The target is Mediator of RNA polymerase II transcription subunit 21 from Entamoeba, possibly just one domain of that protein. Its binding site is mostly helical, a long hydrophobic surface bordered by charged and polar side chains. The binder is a three-helix minibinder of 81 residues. All structures and binding effects here are computed, and none are measured.

Target sequence: MERQVDIIDQIFANIDYLNDAMCLPLIELTNRLGTASQKEPQLTDDDYKKYAKDIIGISKGLDGLIDILPPSEIDTEKNNDKIKELTERNTIIDAKLKEILKESDECLSHLYSLDNAVKQEVIYSKK

Starting design: DVAEELIQLAVIVFAFIMNKLGKKSSGNDDIDKLVDILEDLSDDLEDILSSADDSSLSDVLSRVISSFRRRQRRLDDIIKN

Co-folded model of the target and the binder:
């Protein structure tokens, strides 16, 4: 009993931490919008890598914590109603998520390629 | 456009977390509350994205940050319980 509660508390804390990590770049954009003469504020490549690394790191930690949780109860009627609602919403969200993931994968893959190219330019120059 | 990409990333991450938690919802009220909070947050973000063309960037950012902070307070209440 106490062990499962501790894991759930850790999941809550890490989701809270993840929310903070997602807010940081938005707050930075807000600050640049308010103080810059430019209409379209941007993050530097170093800023982007730092924020993305933090978000991905926290997300991996959450993935591991959730995997530790025991599976759903088989006989709970209350959970069946919630599971049906979530399943219907997950179907809709999953369709949207697959479209967004395709676009985000291309963006993240581009960022990883830039990071690797920078490391390769330091080690040796071919271009 | 950077703000929209970051908000879309948040929706993606929350959808993954909701999906995994949904498979682990075992009559634990805390897990159900967590899924509800993430669902509400994801809905808020989708609503903001849907109206982003008619809204200023400052309004979009303010609404998103406010949504995160409001839902974080609800998360803190559950942790204390």
């Amino acid at each position: 009993m106490e062990r499962q509660v501790d894991i759930i508390d850790q999941i809550f804390a890490n989701i809270d931490y993840l929310n903070d990590a997602m807010c940081l770049p938005l707050i930075e954009l807000t600050n640049r919008l308010g103080t810059a003469s430019q209409k379209e504020p941007q993050l530097t490549d170093d800023d982007y890598k730092k924020y993305a690394k933090d978000i991905i790191g926290i997300s991996k930690g959450l993935d591991g914590l959730i995997d530790i949780l025991p599976p759903s109860e088989i006989d709970t009627e209350k959970n069946n109603d919630k599971i049906k609602e979530l399943t219907e919403r997950n179907t809709i969200i999953d369709a949207k998520l697959k479209e967004i993931l395709k676009e985000s994968d291309e963006c993240l893959s581009h960022l990883y390629s830039l990071d690797n190219a920078v490391k390769q330019e330091v080690i040796y120059s071919k271009k | 456009d950077v703000a929209e990409e970051l908000i879309q990333l948040a929706v993606i991450v929350f959808a993954f977390i909701m999906n995994k938690l949904g498979k682990k919802s075992s009559g634990n009220d805390d897990i159900d509350k967590l899924v509800d909070i993430l669902e509400d947050l994801s809905d808020d973000l989708e609503d903001i994205l849907s109206s982003a063309d008619d809204s200023s960037l400052s309004d979009v950012l303010s609404r998103v940050i406010s949504s995160f902070r409001r839902r974080q307070r609800r998360l803190d209440d559950i942790i204390k319980n």

Each mutant is compared with the parent, the best design so far.

## Mutant 1: L75I

Binder Leu75, in helix 3, only grazes target Phe12, Ile15, Asp16 and Asn19. For the L75I mutant, the predicted strength of binding grows. Ile75 packs against target Phe12, although binder Gln72 loses a hydrogen bond to target Asp16. Branching nearer the backbone probably puts the same bulk where the aromatic ring can meet it. This mutant becomes the parent.

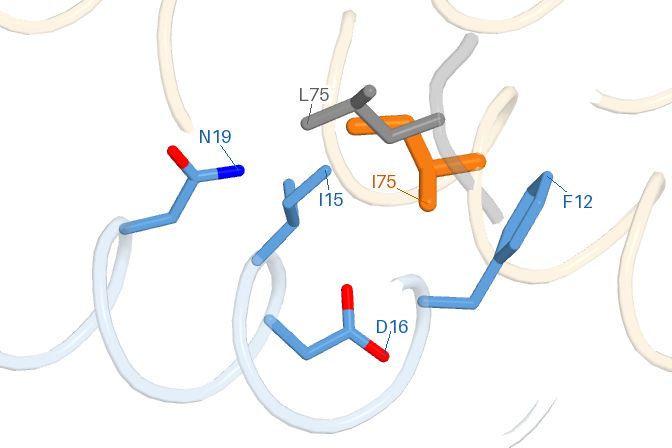
L75I with target Phe12, Ile15, Asp16 and Asn19; close-ups show the old side chain in gray, the new one in orange and target residues in blue. Here and below, any dashes link polar atoms that lie close in one sampled model; some don't hold up in repeat predictions, and the text doesn't count them.

## Mutant 2: L6F

In helix 1, binder Leu6 rests on target Pro25, Leu26 and Tyr48. L6F matches the parent in predicted binding and is not kept. The ring leaves target Leu26, retains the other two partners and reaches Leu43, Tyr51, Ala52 and Ile55. There seems to be room for an aromatic, but the wider contact brings no clear benefit.

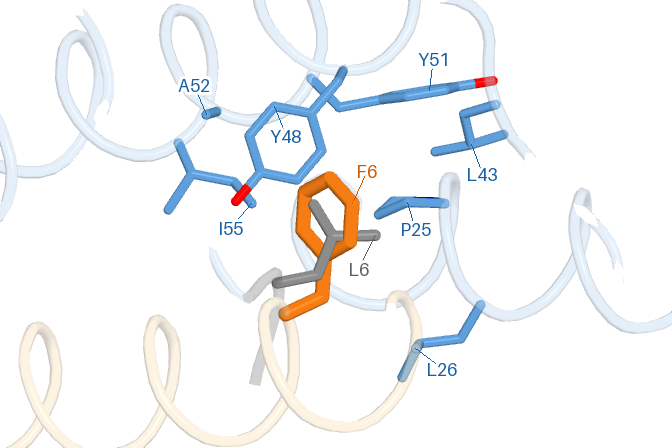
L6F with target Pro25, Leu26, Leu43, Tyr48, Tyr51, Ala52 and Ile55.

## Mutant 3: S50A

Binder Ser50, in helix 2, has no lasting contact with the target. The S50A mutation leaves predicted affinity intact. Alanine makes no steady contact either, so the hydroxyl appears dispensable. The parent stays.

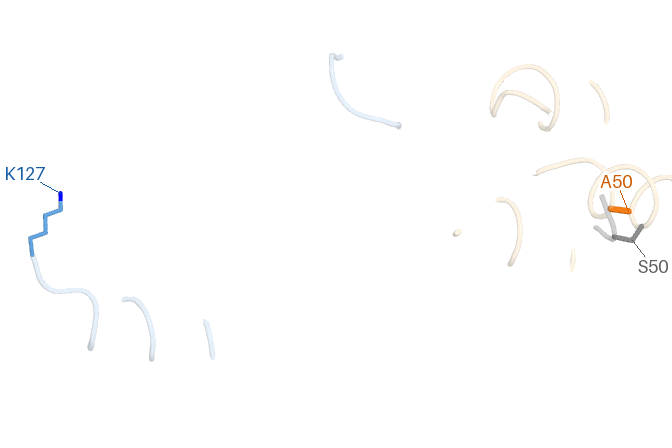
S50A with target Lys127.

## Mutant 4: A15S

Binder Ala15, in helix 1, makes no consistent target contact in the parent. With A15S, the modelled strength of binding holds. Serine just brushes target Ile93, probably too lightly to matter, and is not adopted.

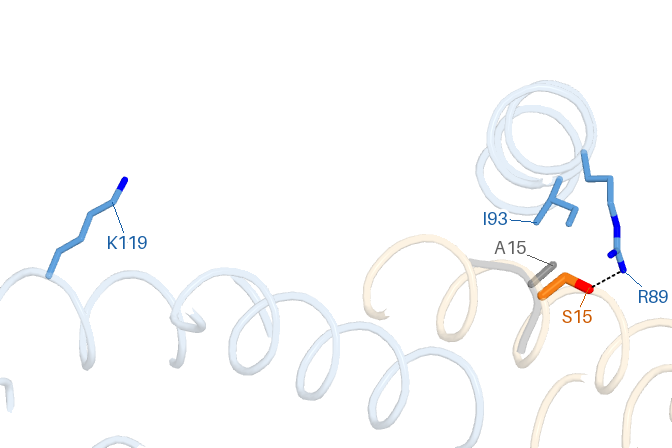
A15S with target Arg89, Ile93 and Lys119.

## Mutant 5: Q8T/V11Q

Neither Gln8 nor Val11, both in binder helix 1, steadily touches the target. The double mutant underperforms the parent in predicted binding and is dropped. The new residues also lack steady contacts, so the interface offers little explanation. Threonine's poorer fit to a helix or the loss of a hydrophobic valine might disturb the binder itself, but the two effects cannot be separated.

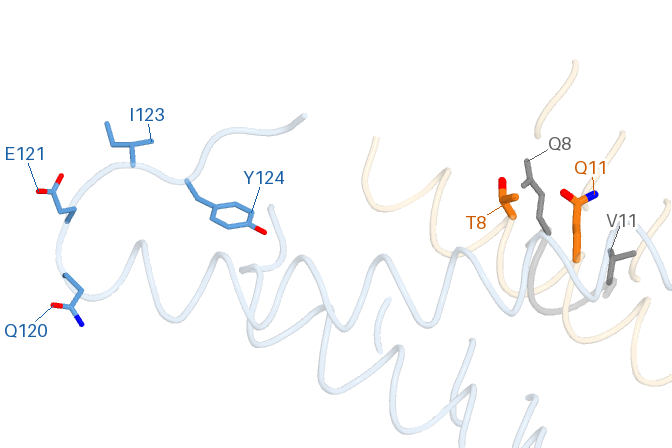
Q8T/V11Q with target Gln120, Glu121, Ile123 and Tyr124.

## Mutant 6: F16Y/N28S

Binder Phe16, in helix 1, lies against target Asp63, while binder Asn28, in the following loop, contacts target Ile8. Together the mutations leave computed affinity about the same. Tyr16 hydrogen-bonds to target Asp63 and reaches Ala117 and Val118, but the shorter Ser28 hardly meets Ile8. Gains and losses may cancel, or both may be small. Neither mutation is kept.

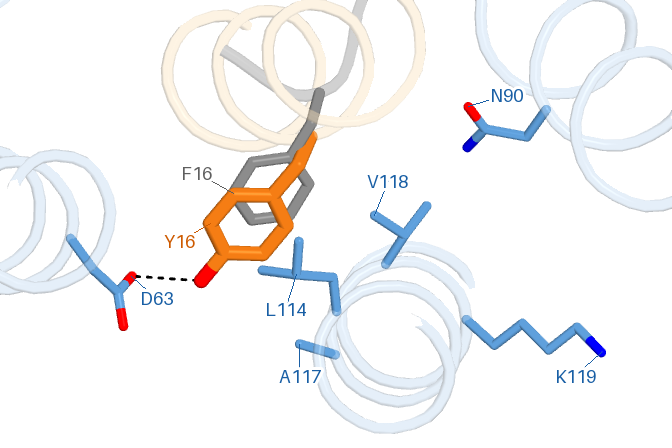
F16Y with target Asp63, Ala117, Val118 and nearby residues.

## Mutant 7: I65L

Binder Ile65, in helix 3, packs against target Leu26 and Ile27. For I65L, binding is predicted to strengthen. Leucine holds both contacts and adds target Cys23. Branching farther from the backbone probably fits this patch more fully, and leucine also suits a helix well. The parent now carries L75I/I65L.

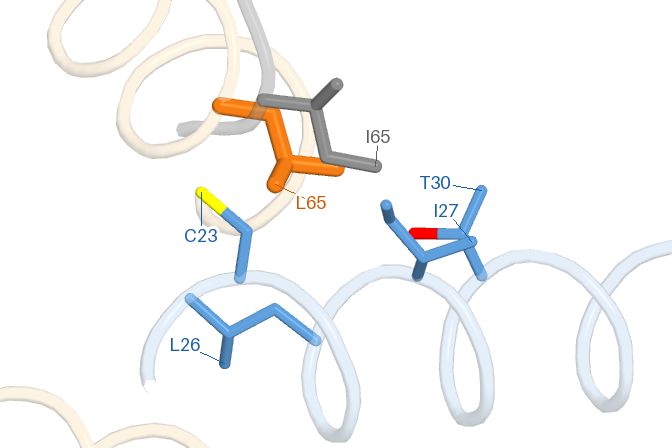
I65L with target Cys23, Leu26, Ile27 and Thr30.

## Mutant 8: I75A

In the current parent, binder Ile75 sits against target Phe12 and Ile15. I75A falls far below the parent in predicted binding and is discarded. Alanine still meets target Phe12 but loses Ile15, and its single methyl probably leaves a hydrophobic gap. Taken with the earlier leucine, this suggests that both size and shape matter here.

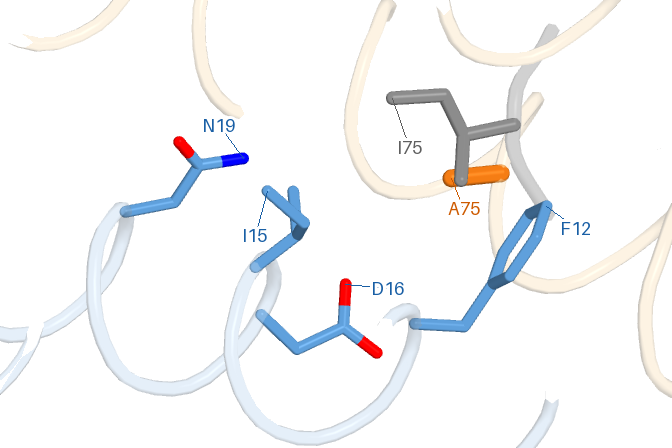
I75A with target Phe12, Ile15, Asp16 and Asn19.

## Mutant 9: I31V/L61F

Binder Ile31, in helix 2, contacts target Ile8, and binder Leu61, in helix 3, contacts target Leu26, Leu29 and Thr30. The pair of mutations severely compromises predicted affinity. No reliable bound arrangement emerges, so new contacts cannot be read. The ring at 61 may crowd the target helix, or the shorter valine may loosen packing, but neither can be singled out. The parent stays.

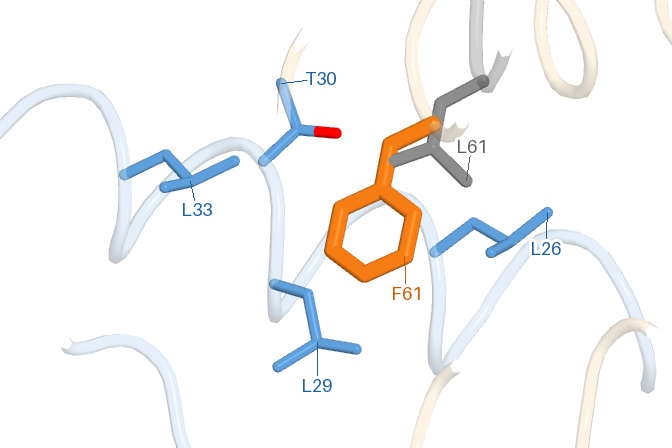
L61F with target Leu26, Leu29, Thr30 and Leu33.

## Mutant 10: L61V

Binder Leu61, on target Leu26, Leu29 and Thr30, now changes alone. With L61V, the expected strength of binding shrinks. Valine keeps both target leucines but loses Thr30, and nearby binder Leu57 comes away from target Pro41. Shorter reach may loosen this region, at least in this parent. Leu61 is retained.

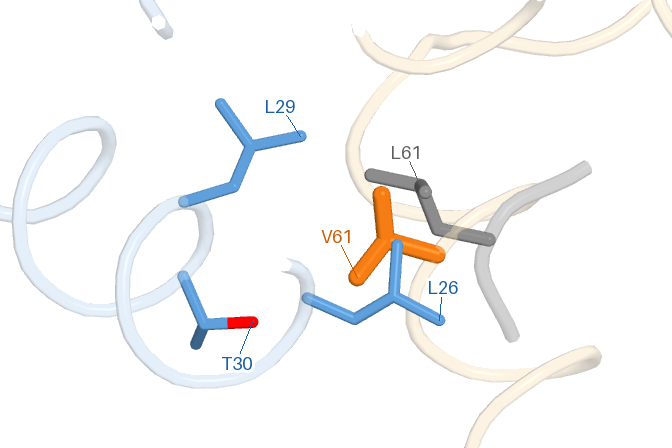
L61V with target Leu26, Leu29 and Thr30.

## Mutant 11: A3L/A10M

In helix 1, binder Ala3 skims target Leu29 and binder Ala10 rests on target Met22. This mutant outperforms the parent in predicted binding. Leu3 packs against target Leu29 and Leu43, while Met10 stays on Met22. Binder Val2 and Leu6 also gain contacts around target Tyr48 and Tyr51, although helix 1 gives up a few others. The larger nonpolar side chains probably fill space that alanine leaves open, but how they share the credit is unknown. Both join L75I/I65L in the parent.

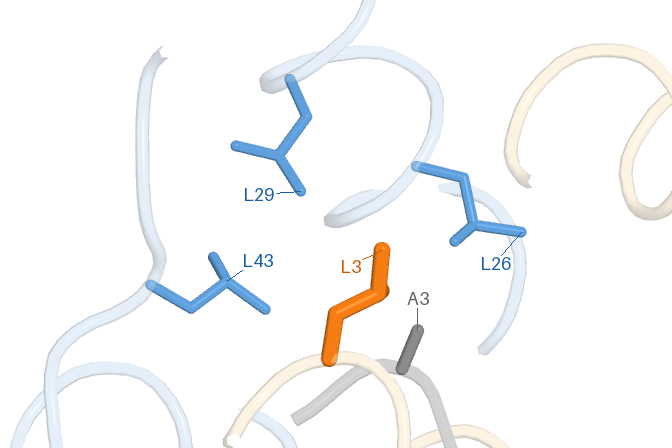
A3L with target Leu26, Leu29 and Leu43.

## Mutant 12: D1S

Asp1, at the binder's N-terminus, has no steady partner on the target. The D1S mutation spares predicted affinity. Serine finds no partner either, so the charge seems to matter little. The parent is unchanged.

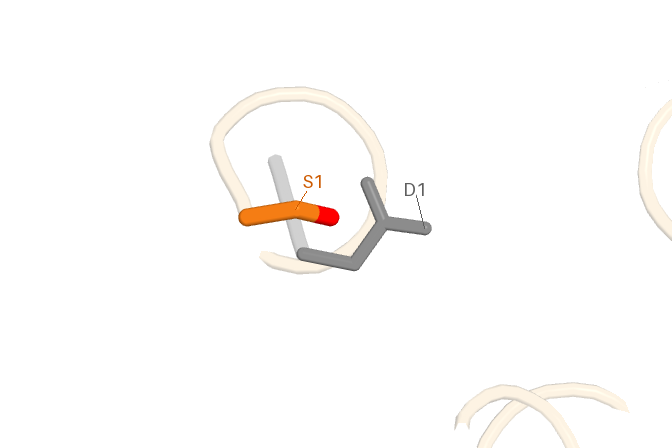
D1S, with no target residue near enough to draw.

## Mutant 13: F14L

Binder Phe14, in helix 1, leans on target Met22. For F14L, the computed strength of binding persists. Leucine makes the same contact, suggesting that nonpolar bulk is enough without a ring. Phe14 stays in the parent.

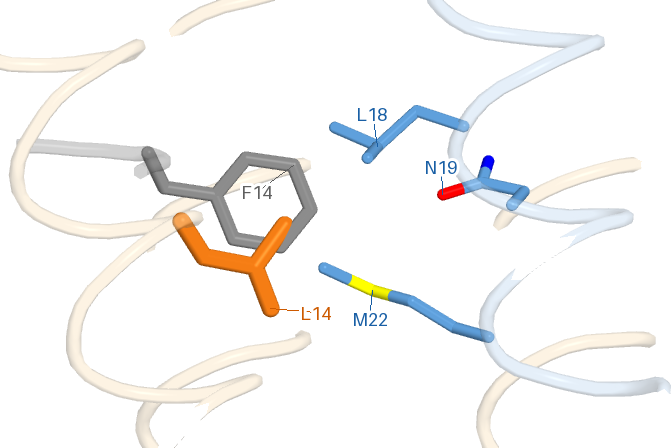
F14L with target Leu18, Asn19 and Met22.

## Mutant 14: K20R

Binder Lys20, in helix 1, forms salt bridges with target Asp63 and Asp67 and packs against Ile66. K20R comes out level with the parent in predicted binding. Arginine preserves all three interactions, so either long, positive side chain appears to suit this acidic patch. Lysine is retained.

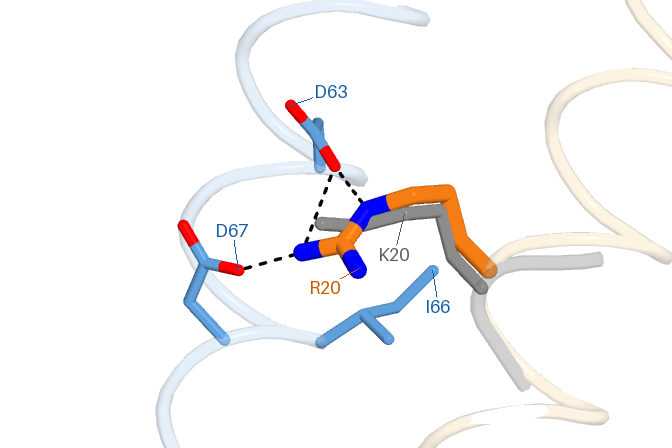
K20R with target Asp63, Ile66 and Asp67.

## Mutant 15: L57Q

Binder Leu57, in helix 3, contacts Pro41 in a target loop. The L57Q mutation has little effect on modelled affinity. Glutamine hydrogen-bonds to the backbone of that proline, perhaps making up for the lost nonpolar contact. It is not carried forward.

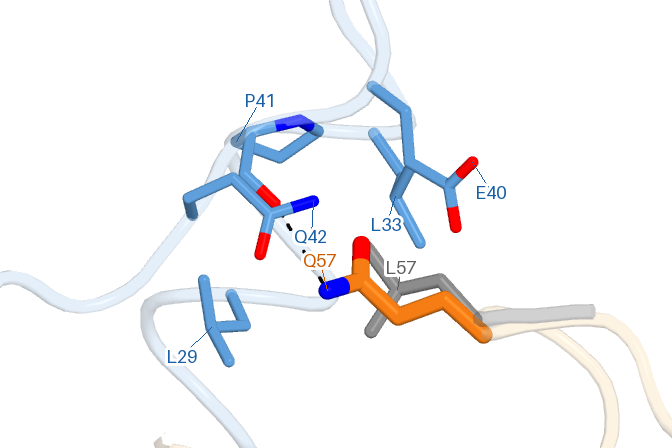
L57Q with target Pro41 and neighbors including Leu29 and Leu33.

## Mutant 16: I31L

Binder Ile31 packs against target Ile8. With I31L, binding is expected to stay about as strong. Leucine meets the same residue, so this spot seems indifferent to which isomer it gets. The parent stays.

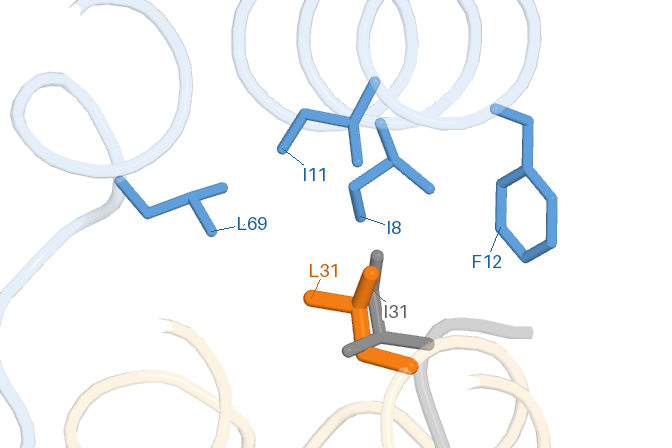
I31L with target Ile8, Ile11, Phe12 and Leu69.

## Mutant 17: M10R

Binder Met10 lies on target Met22. M10R ranks far below the parent in predicted binding and is dropped, with no dependable model of the complex. Alanine and methionine are both accommodated here, so the likely problem is burying a bulky charged group against a nonpolar surface.

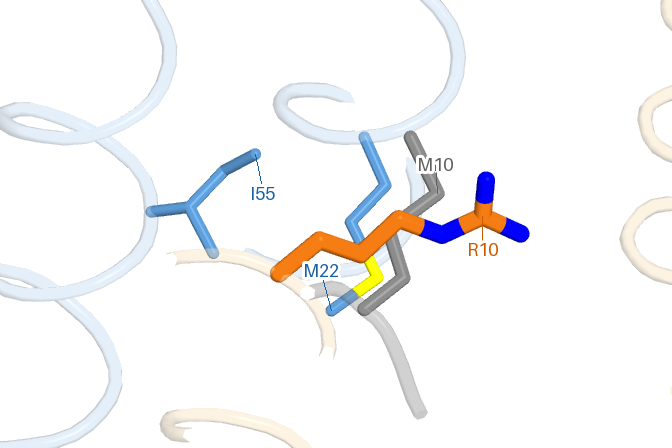
M10R, overlaid on the parent's pose, with target Met22 and Ile55.

## Mutant 18: L61T

In this parent, binder Leu61 touches target Leu26 and Leu29. The L61T mutation roughly preserves predicted affinity and is not adopted. Threonine contacts only target Leu26, while binder Leu57 shifts from target Pro41 to Leu29. That shift may compensate, but the contacts do not fully explain why threonine is tolerated when similarly sized valine was not. The parent has also gained A3L/A10M since that test.

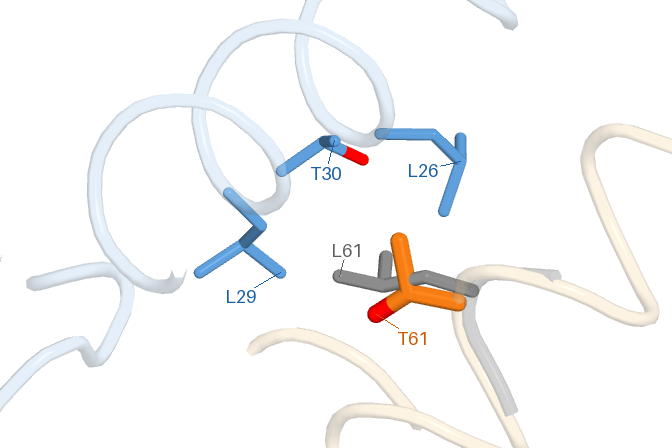
L61T with target Leu26, Leu29 and Thr30.

## Mutant 19: I12A

Binder Ile12, in helix 1, rests against target Ile93. For I12A, the predicted strength of binding holds steady. Alanine contacts target Leu97 instead, and binder Phe16 picks up target Leu114. The surroundings seem able to adjust to a smaller residue. Ile12 is kept.

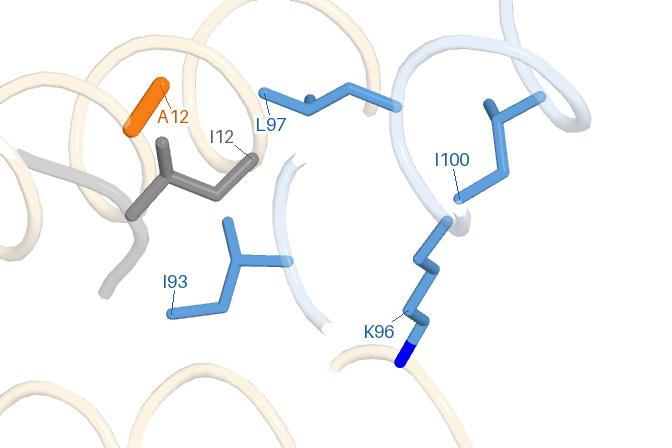
I12A with target Ile93, Lys96, Leu97 and Ile100.

## The best design

The best design is mutant 11, carrying A3L/A10M/I65L/L75I. Its predicted binding is far better than that of the starting design, and its interface is modelled with confidence.

Final sequence: DVLEELIQLMVIVFAFIMNKLGKKSSGNDDIDKLVDILEDLSDDLEDILSSADDSSLSDVLSRVLSSFRRRQRRIDDIIKN

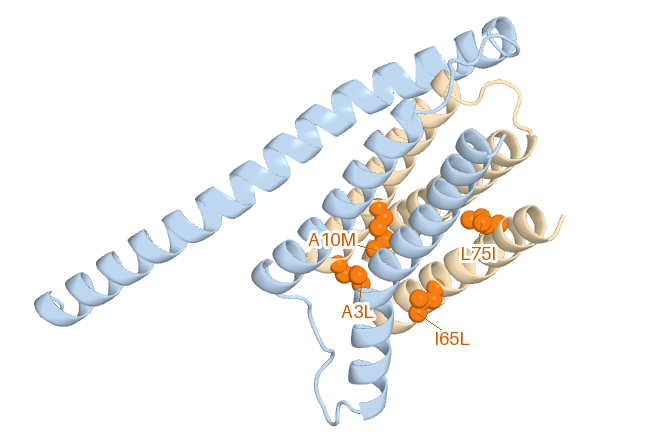
The final complex, with the target in pale blue, the binder in pale orange and side chains that differ from the start as orange spheres.

## What the target wants

The predictions favor well-fitted nonpolar side chains along the target's hydrophobic surface. The clearest preferences are in binder helix 3: isoleucine at 75, against target Phe12, and leucine at 65, against target Cys23, Leu26 and Ile27. In helix 1 they favor Leu3 and Met10 as a pair, covering target Leu29, Leu43 and Met22.

Supporting positions allow more choice in the models. Binder positions 6 and 14 take leucine or phenylalanine, and 31 takes isoleucine or leucine. Position 20 takes lysine or arginine opposite target Asp63 and Asp67, though no uncharged residue is tested there. Binder Phe68 spans target Asn19 to Leu26 and Gln72 hydrogen-bonds to target Asp16 and Asn19, but neither is varied. Binder positions 1, 12, 15, 50 and 57 each tolerate the one substitution tried.

The predictions argue most strongly against alanine at binder position 75, arginine at 10 and the I31V/L61F combination, and also against Q8T/V11Q. At 61 they favor leucine over valine, with threonine tolerated in the later parent. Extra contacts alone do not ensure better predicted binding, and placing hydrophobic bulk well appears to matter more.